The starting design is a 73-residue minibinder of four helices, and it has no reliably predicted position on its target, a small secreted protein from an unclassified Monosporascus (possibly just one domain of it). All structures and binding outcomes here are computer predictions, not measurements.

Target sequence: MYIKNLLFPLTLGLLMIGAAAMEPLFNITAISARYGNSRIECWQLDSSFDVSTQPGIAGGGVARLGDVSDITYNVIPAQSDGGWHTAPRNQWVAALSGLAYITVPGDESNGLYATSGDILFVADTANVSRRGHRSQYPGLTETVVLQIPTRHGEVPCHTVLHQGPCNANDVALTRGLGI

Starting binder sequence: MSRAERIVERLRRWLEENRAEVESSPSFQTPELIEIREKILAGKPVSNRDISYFLSVLAKYNRKAVKEILEKA

In silico complex, binder last:
Amino acid sequence: MYIKNLLFPLTLGLLMIGAAAMEPLFNITAISARYGNSRIECWQLDSSFDVSTQPGIAGGGVARLGDVSDITYNVIPAQSDGGWHTAPRNQWVAALSGLAYITVPGDESNGLYATSGDILFVADTANVSRRGHRSQYPGLTETVVLQIPTRHGEVPCHTVLHQGPCNANDVALTRGLGI
Amino acid sequence: MSRAERIVERLRRWLEENRAEVESSPSFQTPELIEIREKILAGKPVSNRDISYFLSVLAKYNRKAVKEILEKA
Repeated sequence: MYIKNLLFPLTLGLLMIGAAAMEPLFNITAISARYGNSRIECWQLDSSFDVSTQPGIAGGGVARLGDVSDITYNVIPAQSDGGWHTAPRNQWVAALSGLAYITVPGDESNGLYATSGDILFVADTANVSRRGHRSQYPGLTETVVLQIPTRHGEVPCHTVLHQGPCNANDVALTRGLGI
Repeated sequence: MSRAERIVERLRRWLEENRAEVESSPSFQTPELIEIREKILAGKPVSNRDISYFLSVLAKYNRKAVKEILEKA
């Protein structure tokens, strides 16, 4: 497109930006802390999806989560109550199966559910949160999660979209999470 | 009734009351979710894994409903 004059190209550029609004976003629920208290938030990560060129998954989406260490594979009994605790480290949590219900103080009716295909970030460590969050596992089967600490305790760069868990509209814009 | 049986019964009632909404929602239109829903509505056996999976999808759609099904429970 030939663009010389700025009076109307701005509106055309805005239209082109609007047409590109199909870009794959990466929105996740996270547990953060503010003023010593854990909070559940919906984050839009600064990192987004690229198109994979890797053999076997070419054409799929790939998002880079950064350097990580000391990954654990956790199997949690059905109907367990893990109680209140802070995050041991700043970490990704990827749910492989089962059902987790996580609440924070002062908003126990608006917790997050995590299950297979979900990824969260958990950043309410003891140095920023007094009580942490409560983890319950109310499903009918074991819950299996990966805990994936960031290498140096990094928290991924993000924008807070809103307080509380991501809703269906937030996740509909996110590639790979389904629903 | 066991807890699992109470959960399934409450989920069935919720689905009966909200069937049109669920059927129109893209979130529930995979073959697996359709099969689970139809089994629940028909009173057919459904595994704990399938119930947990359905509840996990419902939780992203309607957290209040899942809380009521699990607790009221």

What does N48->P do in the binder's third helix, where the asparagine has no dependable target contact? Predicted binding is essentially unchanged, and the binder still finds no definite position. Proline removes a backbone hydrogen-bond donor, but without a settled interface its effect is hard to read.

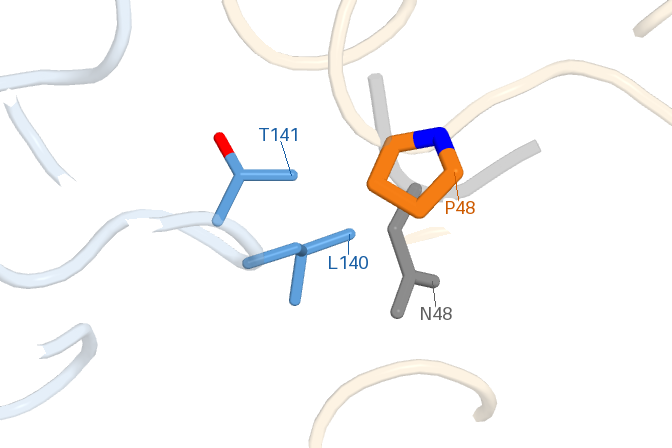
N48->P is shown with target L140 and T141, with the old side chain gray, the new one orange and target residues blue. Throughout, dashed lines are the polar contacts of just the one model drawn; some don't hold up in repeat predictions, and the text doesn't count them.

How does the starting design respond to A4->I/S56->L/L70->F, in helices 1, 3 and 4? None of the old residues has an established partner. This mutant is expected to be a weaker binder. Its larger hydrophobic side chains bring no clear docking arrangement, so contacts cannot explain the decline.

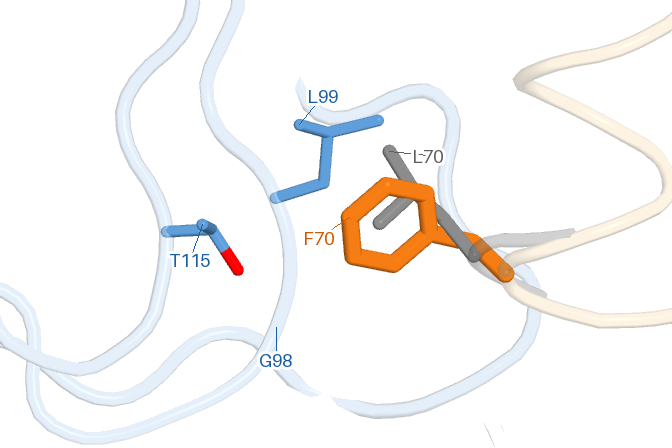
L70->F is shown with target G98, L99 and T115.

What about A4->I/S27->T/A59->F, which enlarges residues in helix 1, a loop and helix 3, all without known partners? The edits are predicted to impair binding, and the placement remains uncertain. A4->I also appeared in the previous mutant, but neither isolates it.

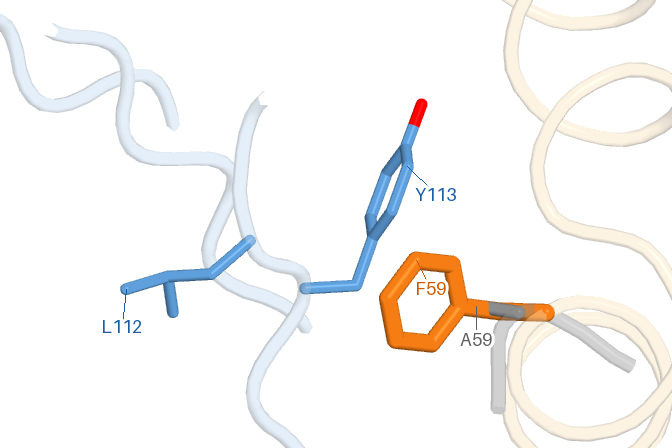
A59->F is shown with target L112 and Y113.

Does Y53->F matter, at a helix 3 tyrosine with no assignable contact? Predicted binding stays about level. Removing the hydroxyl while keeping the ring leaves the binder as unsettled as before.

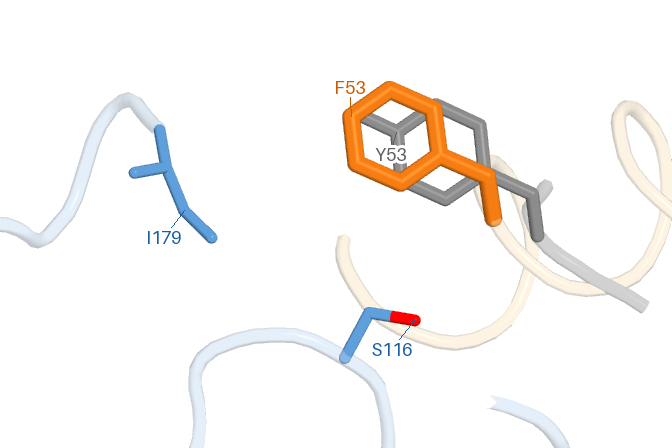
Y53->F is shown with target S116 and I179.

What follows from N48->G/S52->Y/V57->R, at helix 3 positions that have no firm contacts? The modelled interface deteriorates, again without a trustworthy placement. Glycine may loosen the helix, or the larger side chains may fit poorly, but these possibilities cannot be separated.

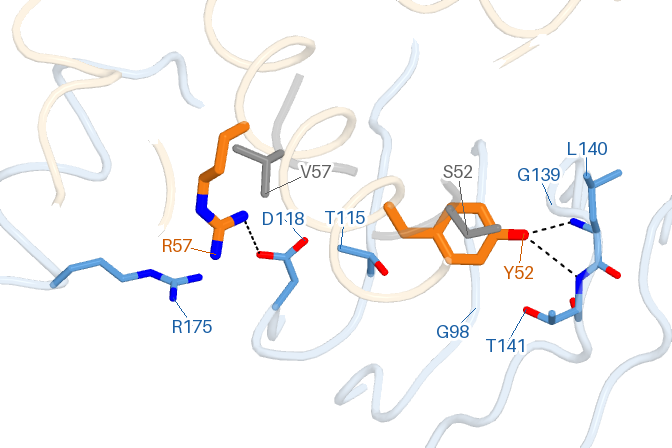
S52->Y and V57->R are shown with target G98, T115, D118, G139, L140, T141 and R175.

How does S56->E/R63->P/V66->L fare? S56 is in helix 3, the others are in helix 4, and none has a defined partner. The modelled interface improves, and the binder now docks in a definite position. E56 hydrogen-bonds to the target's G98 backbone and to S116, while resting against G98 and T115. P63 lies against target Y113, and L66 meets both L99 and Y113. Polar contacts with the loops, beside a hydrophobic patch, plausibly anchor the binder, though no single edit can be credited. With all three carried forward, this becomes the best design so far.

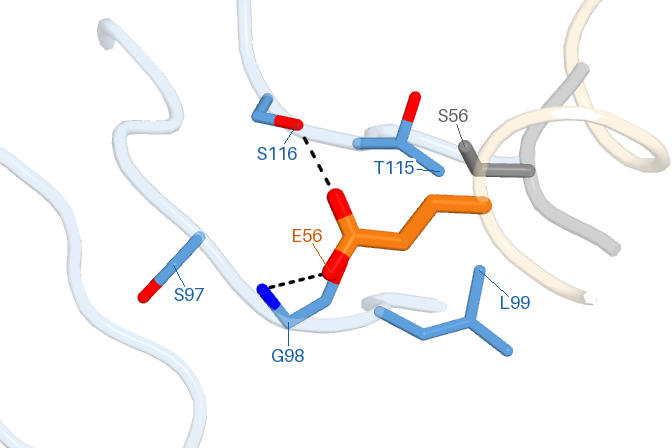
S56->E is shown with target S97, G98, L99, T115 and S116.

What happens when this design takes R3->Q/E56->L? R3, in helix 1, touches target Q79 and hydrogen-bonds to the P138 backbone, while E56 engages G98, T115 and S116. The mutant is expected to be a much weaker binder, and the defined docking disappears. Leucine cannot make glutamate's side-chain hydrogen bonds, and glutamine lacks arginine's reach and charge, so either edit could be responsible.

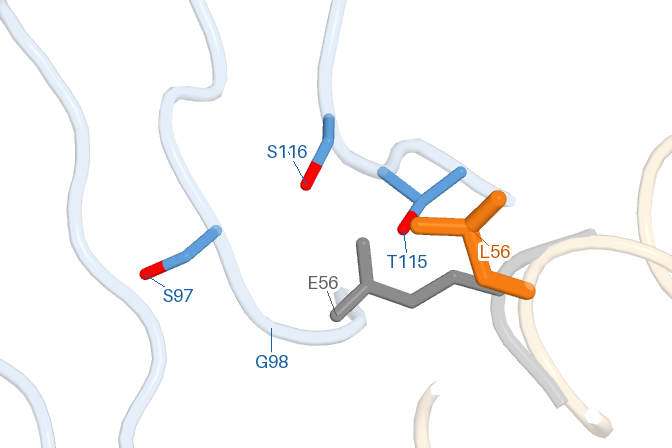
E56->L is shown with target S97, G98, T115 and S116.

What is the effect of L66->Y, where leucine nestles against target L99 and Y113? The modelled interface deteriorates sharply, and the binder can no longer be placed reliably. This lone edit suggests that the patch suits a medium-sized aliphatic side chain better than a rigid ring with a polar tip.

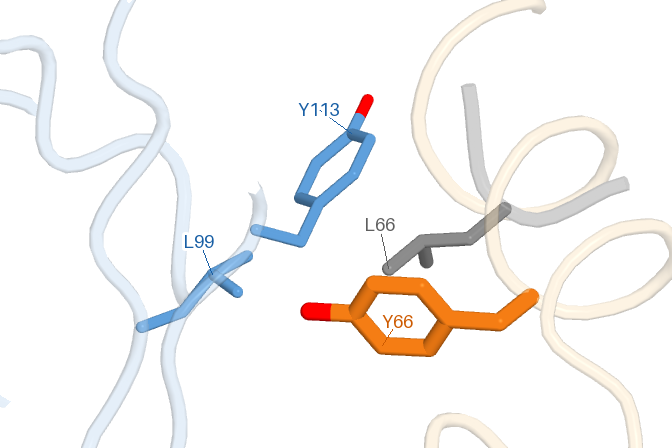
L66->Y is shown with target L99 and Y113.

Where does S52->Q lead? This helix 3 serine hydrogen-bonds to the backbone of target L140 and T141, and it also touches and hydrogen-bonds to the T141 side chain. The edit is predicted to improve binding greatly. Q52 keeps the L140 backbone bond and still leans on T141, but the hydrogen bonds to T141 go, as do the contacts of binder E56 with target G98. The contacts alone do not explain the gain, although a longer polar side chain may reach the loop with better geometry. Q52 joins the best design so far.

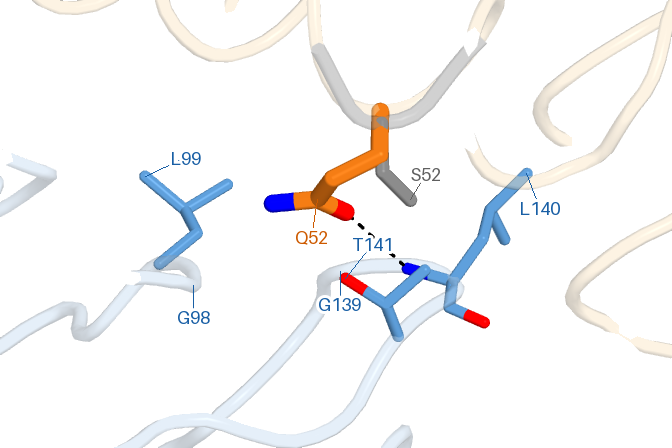
S52->Q is shown with target G98, L99, G139, L140 and T141.

What comes of N48->K/L55->M in helix 3, where N48 rests on target L140 and L55 only grazes it? This mutant is expected to be a stronger binder. K48 maintains the L140 contact, M55 now sits properly against that leucine, and binder K67 gains contact with target Y113. Flexible methionine may mould itself around L140 more closely, though its share of the gain is not isolated. Both edits are carried into the best design so far.

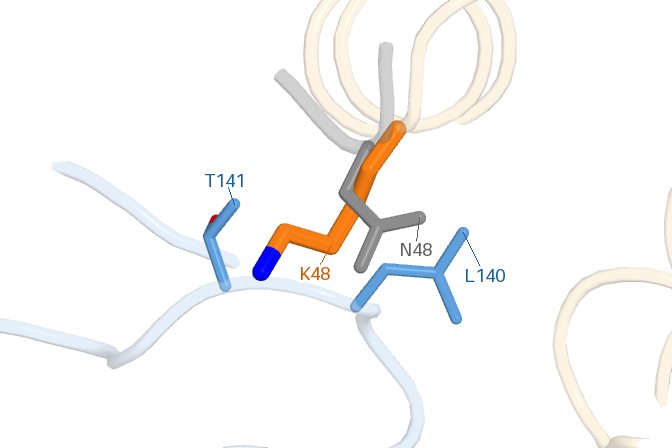
N48->K is shown with target L140 and T141.

What does L11->A/E32->R change, at positions in helices 1 and 2 that make no lasting target contact? The modelled interface is about as good as before, so the edits are not kept. Neither new residue engages the target, which probably explains the tolerance. Elsewhere, binder R3 gains a hydrogen bond to the target's P138 backbone, while the binder's K67 backbone loses its bond to target Y113.

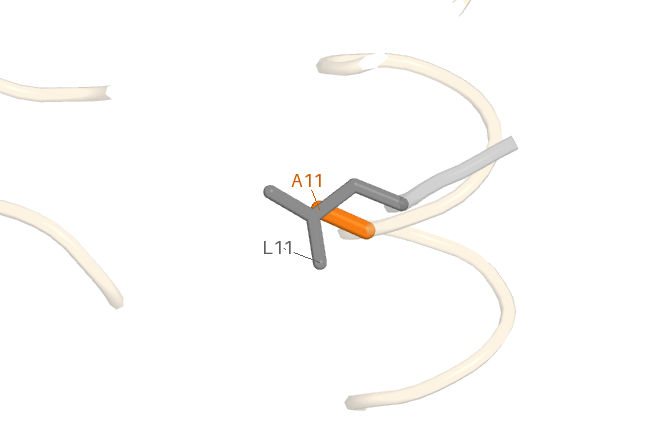
L11->A is shown, with no target residue near enough to be drawn.

How does the best design so far respond to A4->I/I7->Y/Q52->Y? A4 and I7, in helix 1, both lie against target L140, while Q52 bonds to its backbone and touches T141. The edits are predicted to impair binding severely, and no dependable docking remains. Enlarging all these side chains probably overcrowds the space around the L140 loop, though the blame cannot be assigned to any one.

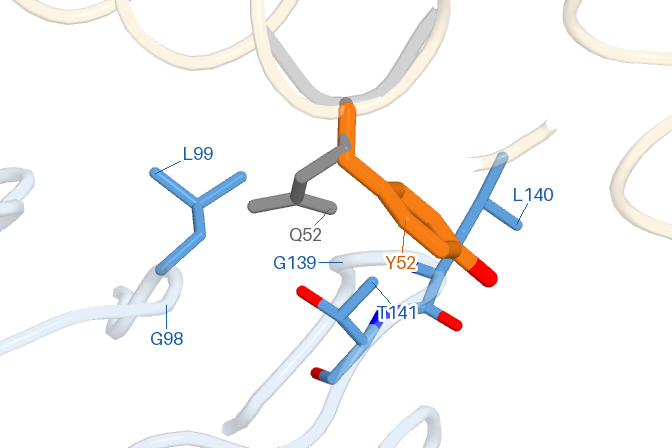
Q52->Y is shown with target G98, L99, G139, L140 and T141.

What about A59->F/K60->N/Y61->R in helix 3? A59 touches target Y113, and Y61 touches A168. K60 lies along target T115, hydrogen-bonds to the S116 backbone and forms a salt bridge with D118. The modelled interface deteriorates markedly. F59 reaches Y113 and T115, but N60 trades the lysine's contacts for a hydrogen bond to target R175, and R61 finds no steady partner. Binder E56 regains its bond to target G98 and binder L70 meets L99, while binder A4, E56 and P63 lose contact with L140, T115 and Y113, respectively. The missing salt bridge and displacement by the new ring could both contribute.

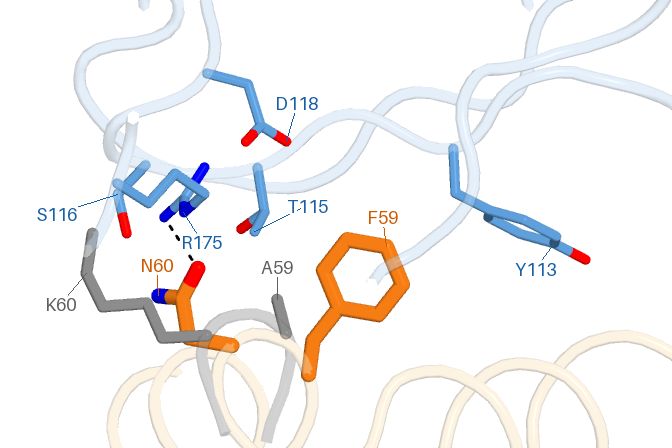
K60->N and A59->F are shown with target Y113, T115, S116, D118 and R175.

Does I51->V make a difference, where this helix 3 isoleucine presses against target L140? Predicted binding holds roughly steady. Valine still reaches L140, so isoleucine's extra carbon seems dispensable, but with no clear gain I51 stays.

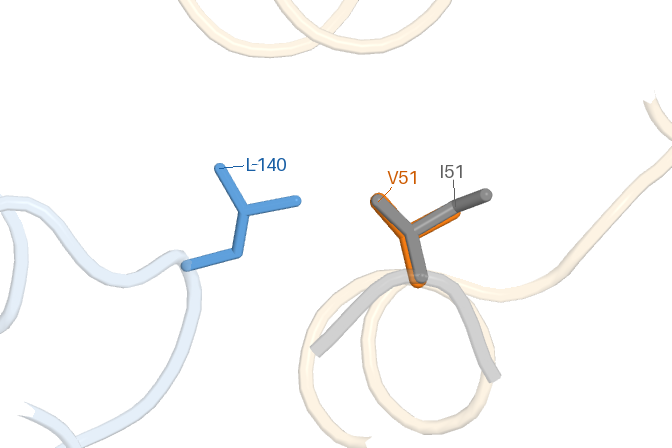
I51->V is shown with target L140.

What results from W14->Y/K44->E/K48->E? W14 in helix 1 and K44 in a loop have no persistent target contact, whereas K48 rests on L140. The mutant is expected to bind about as well, and it is not carried forward. E48 still touches L140, and binder R3 gains a hydrogen bond to the target's P138 backbone. Since asparagine, lysine and glutamate all make the L140 contact, charge at position 48 probably matters little.

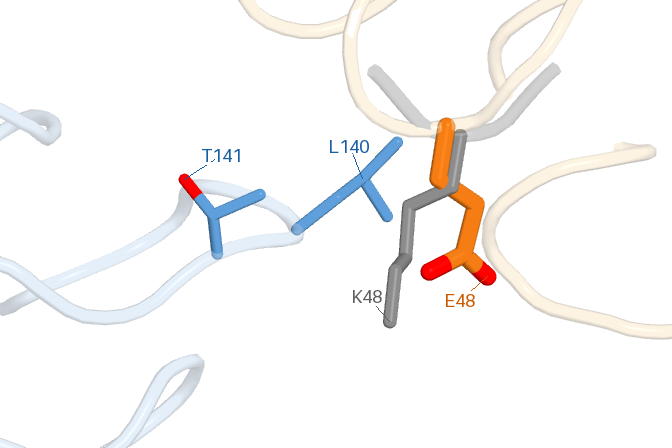
K48->E is shown with target L140 and T141.

How does Q52->I/K60->R turn out? Q52 engages the target's L140 backbone and T141, while K60 engages T115, S116 and D118. This mutant is expected to be a far weaker binder. I52 touches L140 but gives up the hydrogen bond and the T141 contact. R60 preserves the S116 bond and D118 salt bridge but no longer lies along T115. Binder K67 also leaves target S109, and new bonds from binder R3 to the target's P138 and G139 backbone do not compensate. Position 52 may need a hydrogen-bonding group, and lysine may fit better at 60, but the two effects are entangled.

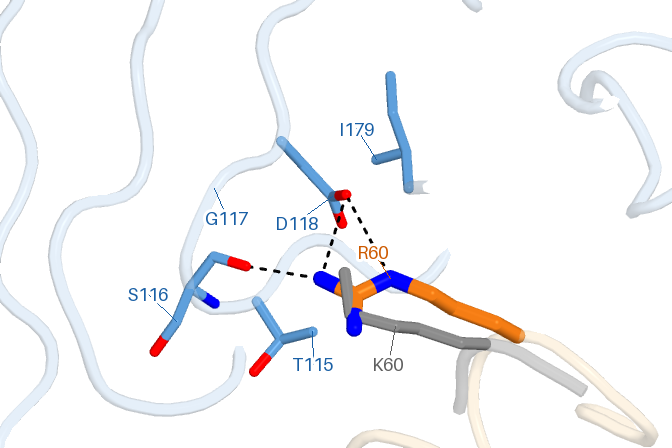
K60->R is shown with target T115, S116, G117, D118 and I179.

What does L66->W/K67->L do in helix 4? L66 sits against target L99 and Y113, while K67 touches S109 and Y113 and bonds to Y113 through its own backbone. The edits are predicted to impair binding substantially, and the binder shifts. W66 touches L99, Y113 and T115, while L67 retains only its nonpolar contact with Y113. Binder Q52 and E56 now bond to the target's G98 backbone, and E56 meets S97, but binder M55, E56 and A59 come away from L140, T115 and Y113, respectively. As with tyrosine, a large ring at 66 may not fit, although losing K67 could also contribute.

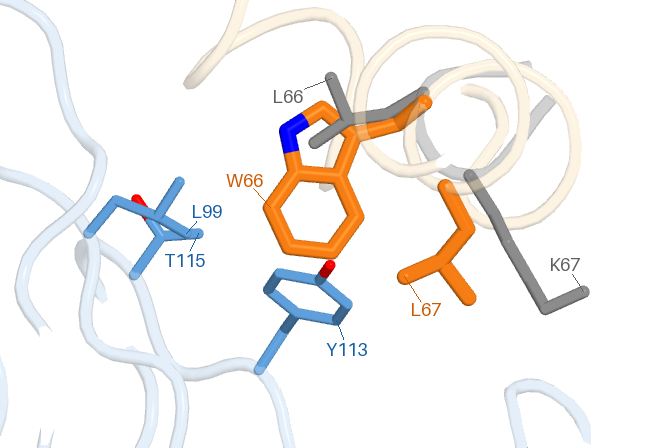
L66->W and K67->L are shown with target L99, Y113 and T115.

The best design overall carries N48->K/S52->Q/L55->M/S56->E/R63->P/V66->L. It has a confidently modelled interface and is expected to be a much stronger binder than the starting design.

Final binder sequence: MSRAERIVERLRRWLEENRAEVESSPSFQTPELIEIREKILAGKPVSKRDIQYFMEVLAKYNPKALKEILEKA

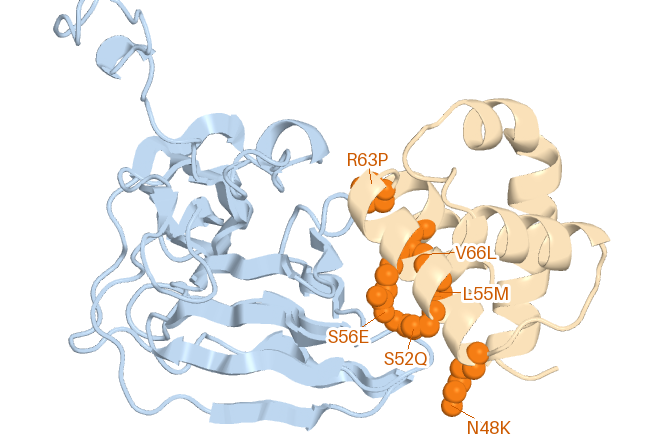
The whole final complex is shown with the target pale blue, the binder pale orange and side chains that differ from the start as orange spheres.

The predictions favor a binder that fits closely around two hydrophobic features of the target. One is the loop residue L140, surrounded by binder A4, I7, K48, I51 and M55. Valine also serves at 51, and position 48 appears to accept either charge. The other is the strand residue Y113, covered by binder A59, P63, L66, K67 and L70, with L66 also reaching target L99. Small or medium nonpolar side chains suit most of these positions, and leucine is the preferred choice at 66.

Around these patches, the predictions favor long polar side chains: Q52 to bond to the target's L140 backbone, E56 beside T115, and K60 to bond to S116 and pair with D118. At the margins, binder R3 bonds to target Q79 and binder Y61 touches A168.

The predictions argue against aromatic rings at 66 and, less conclusively because the edits came in groups, against extra bulk at 4, 7 and 59, hydrophobic replacements at 52 and 56, and replacing K60. Close fit with well-placed polar groups is favored over simply adding hydrophobic bulk.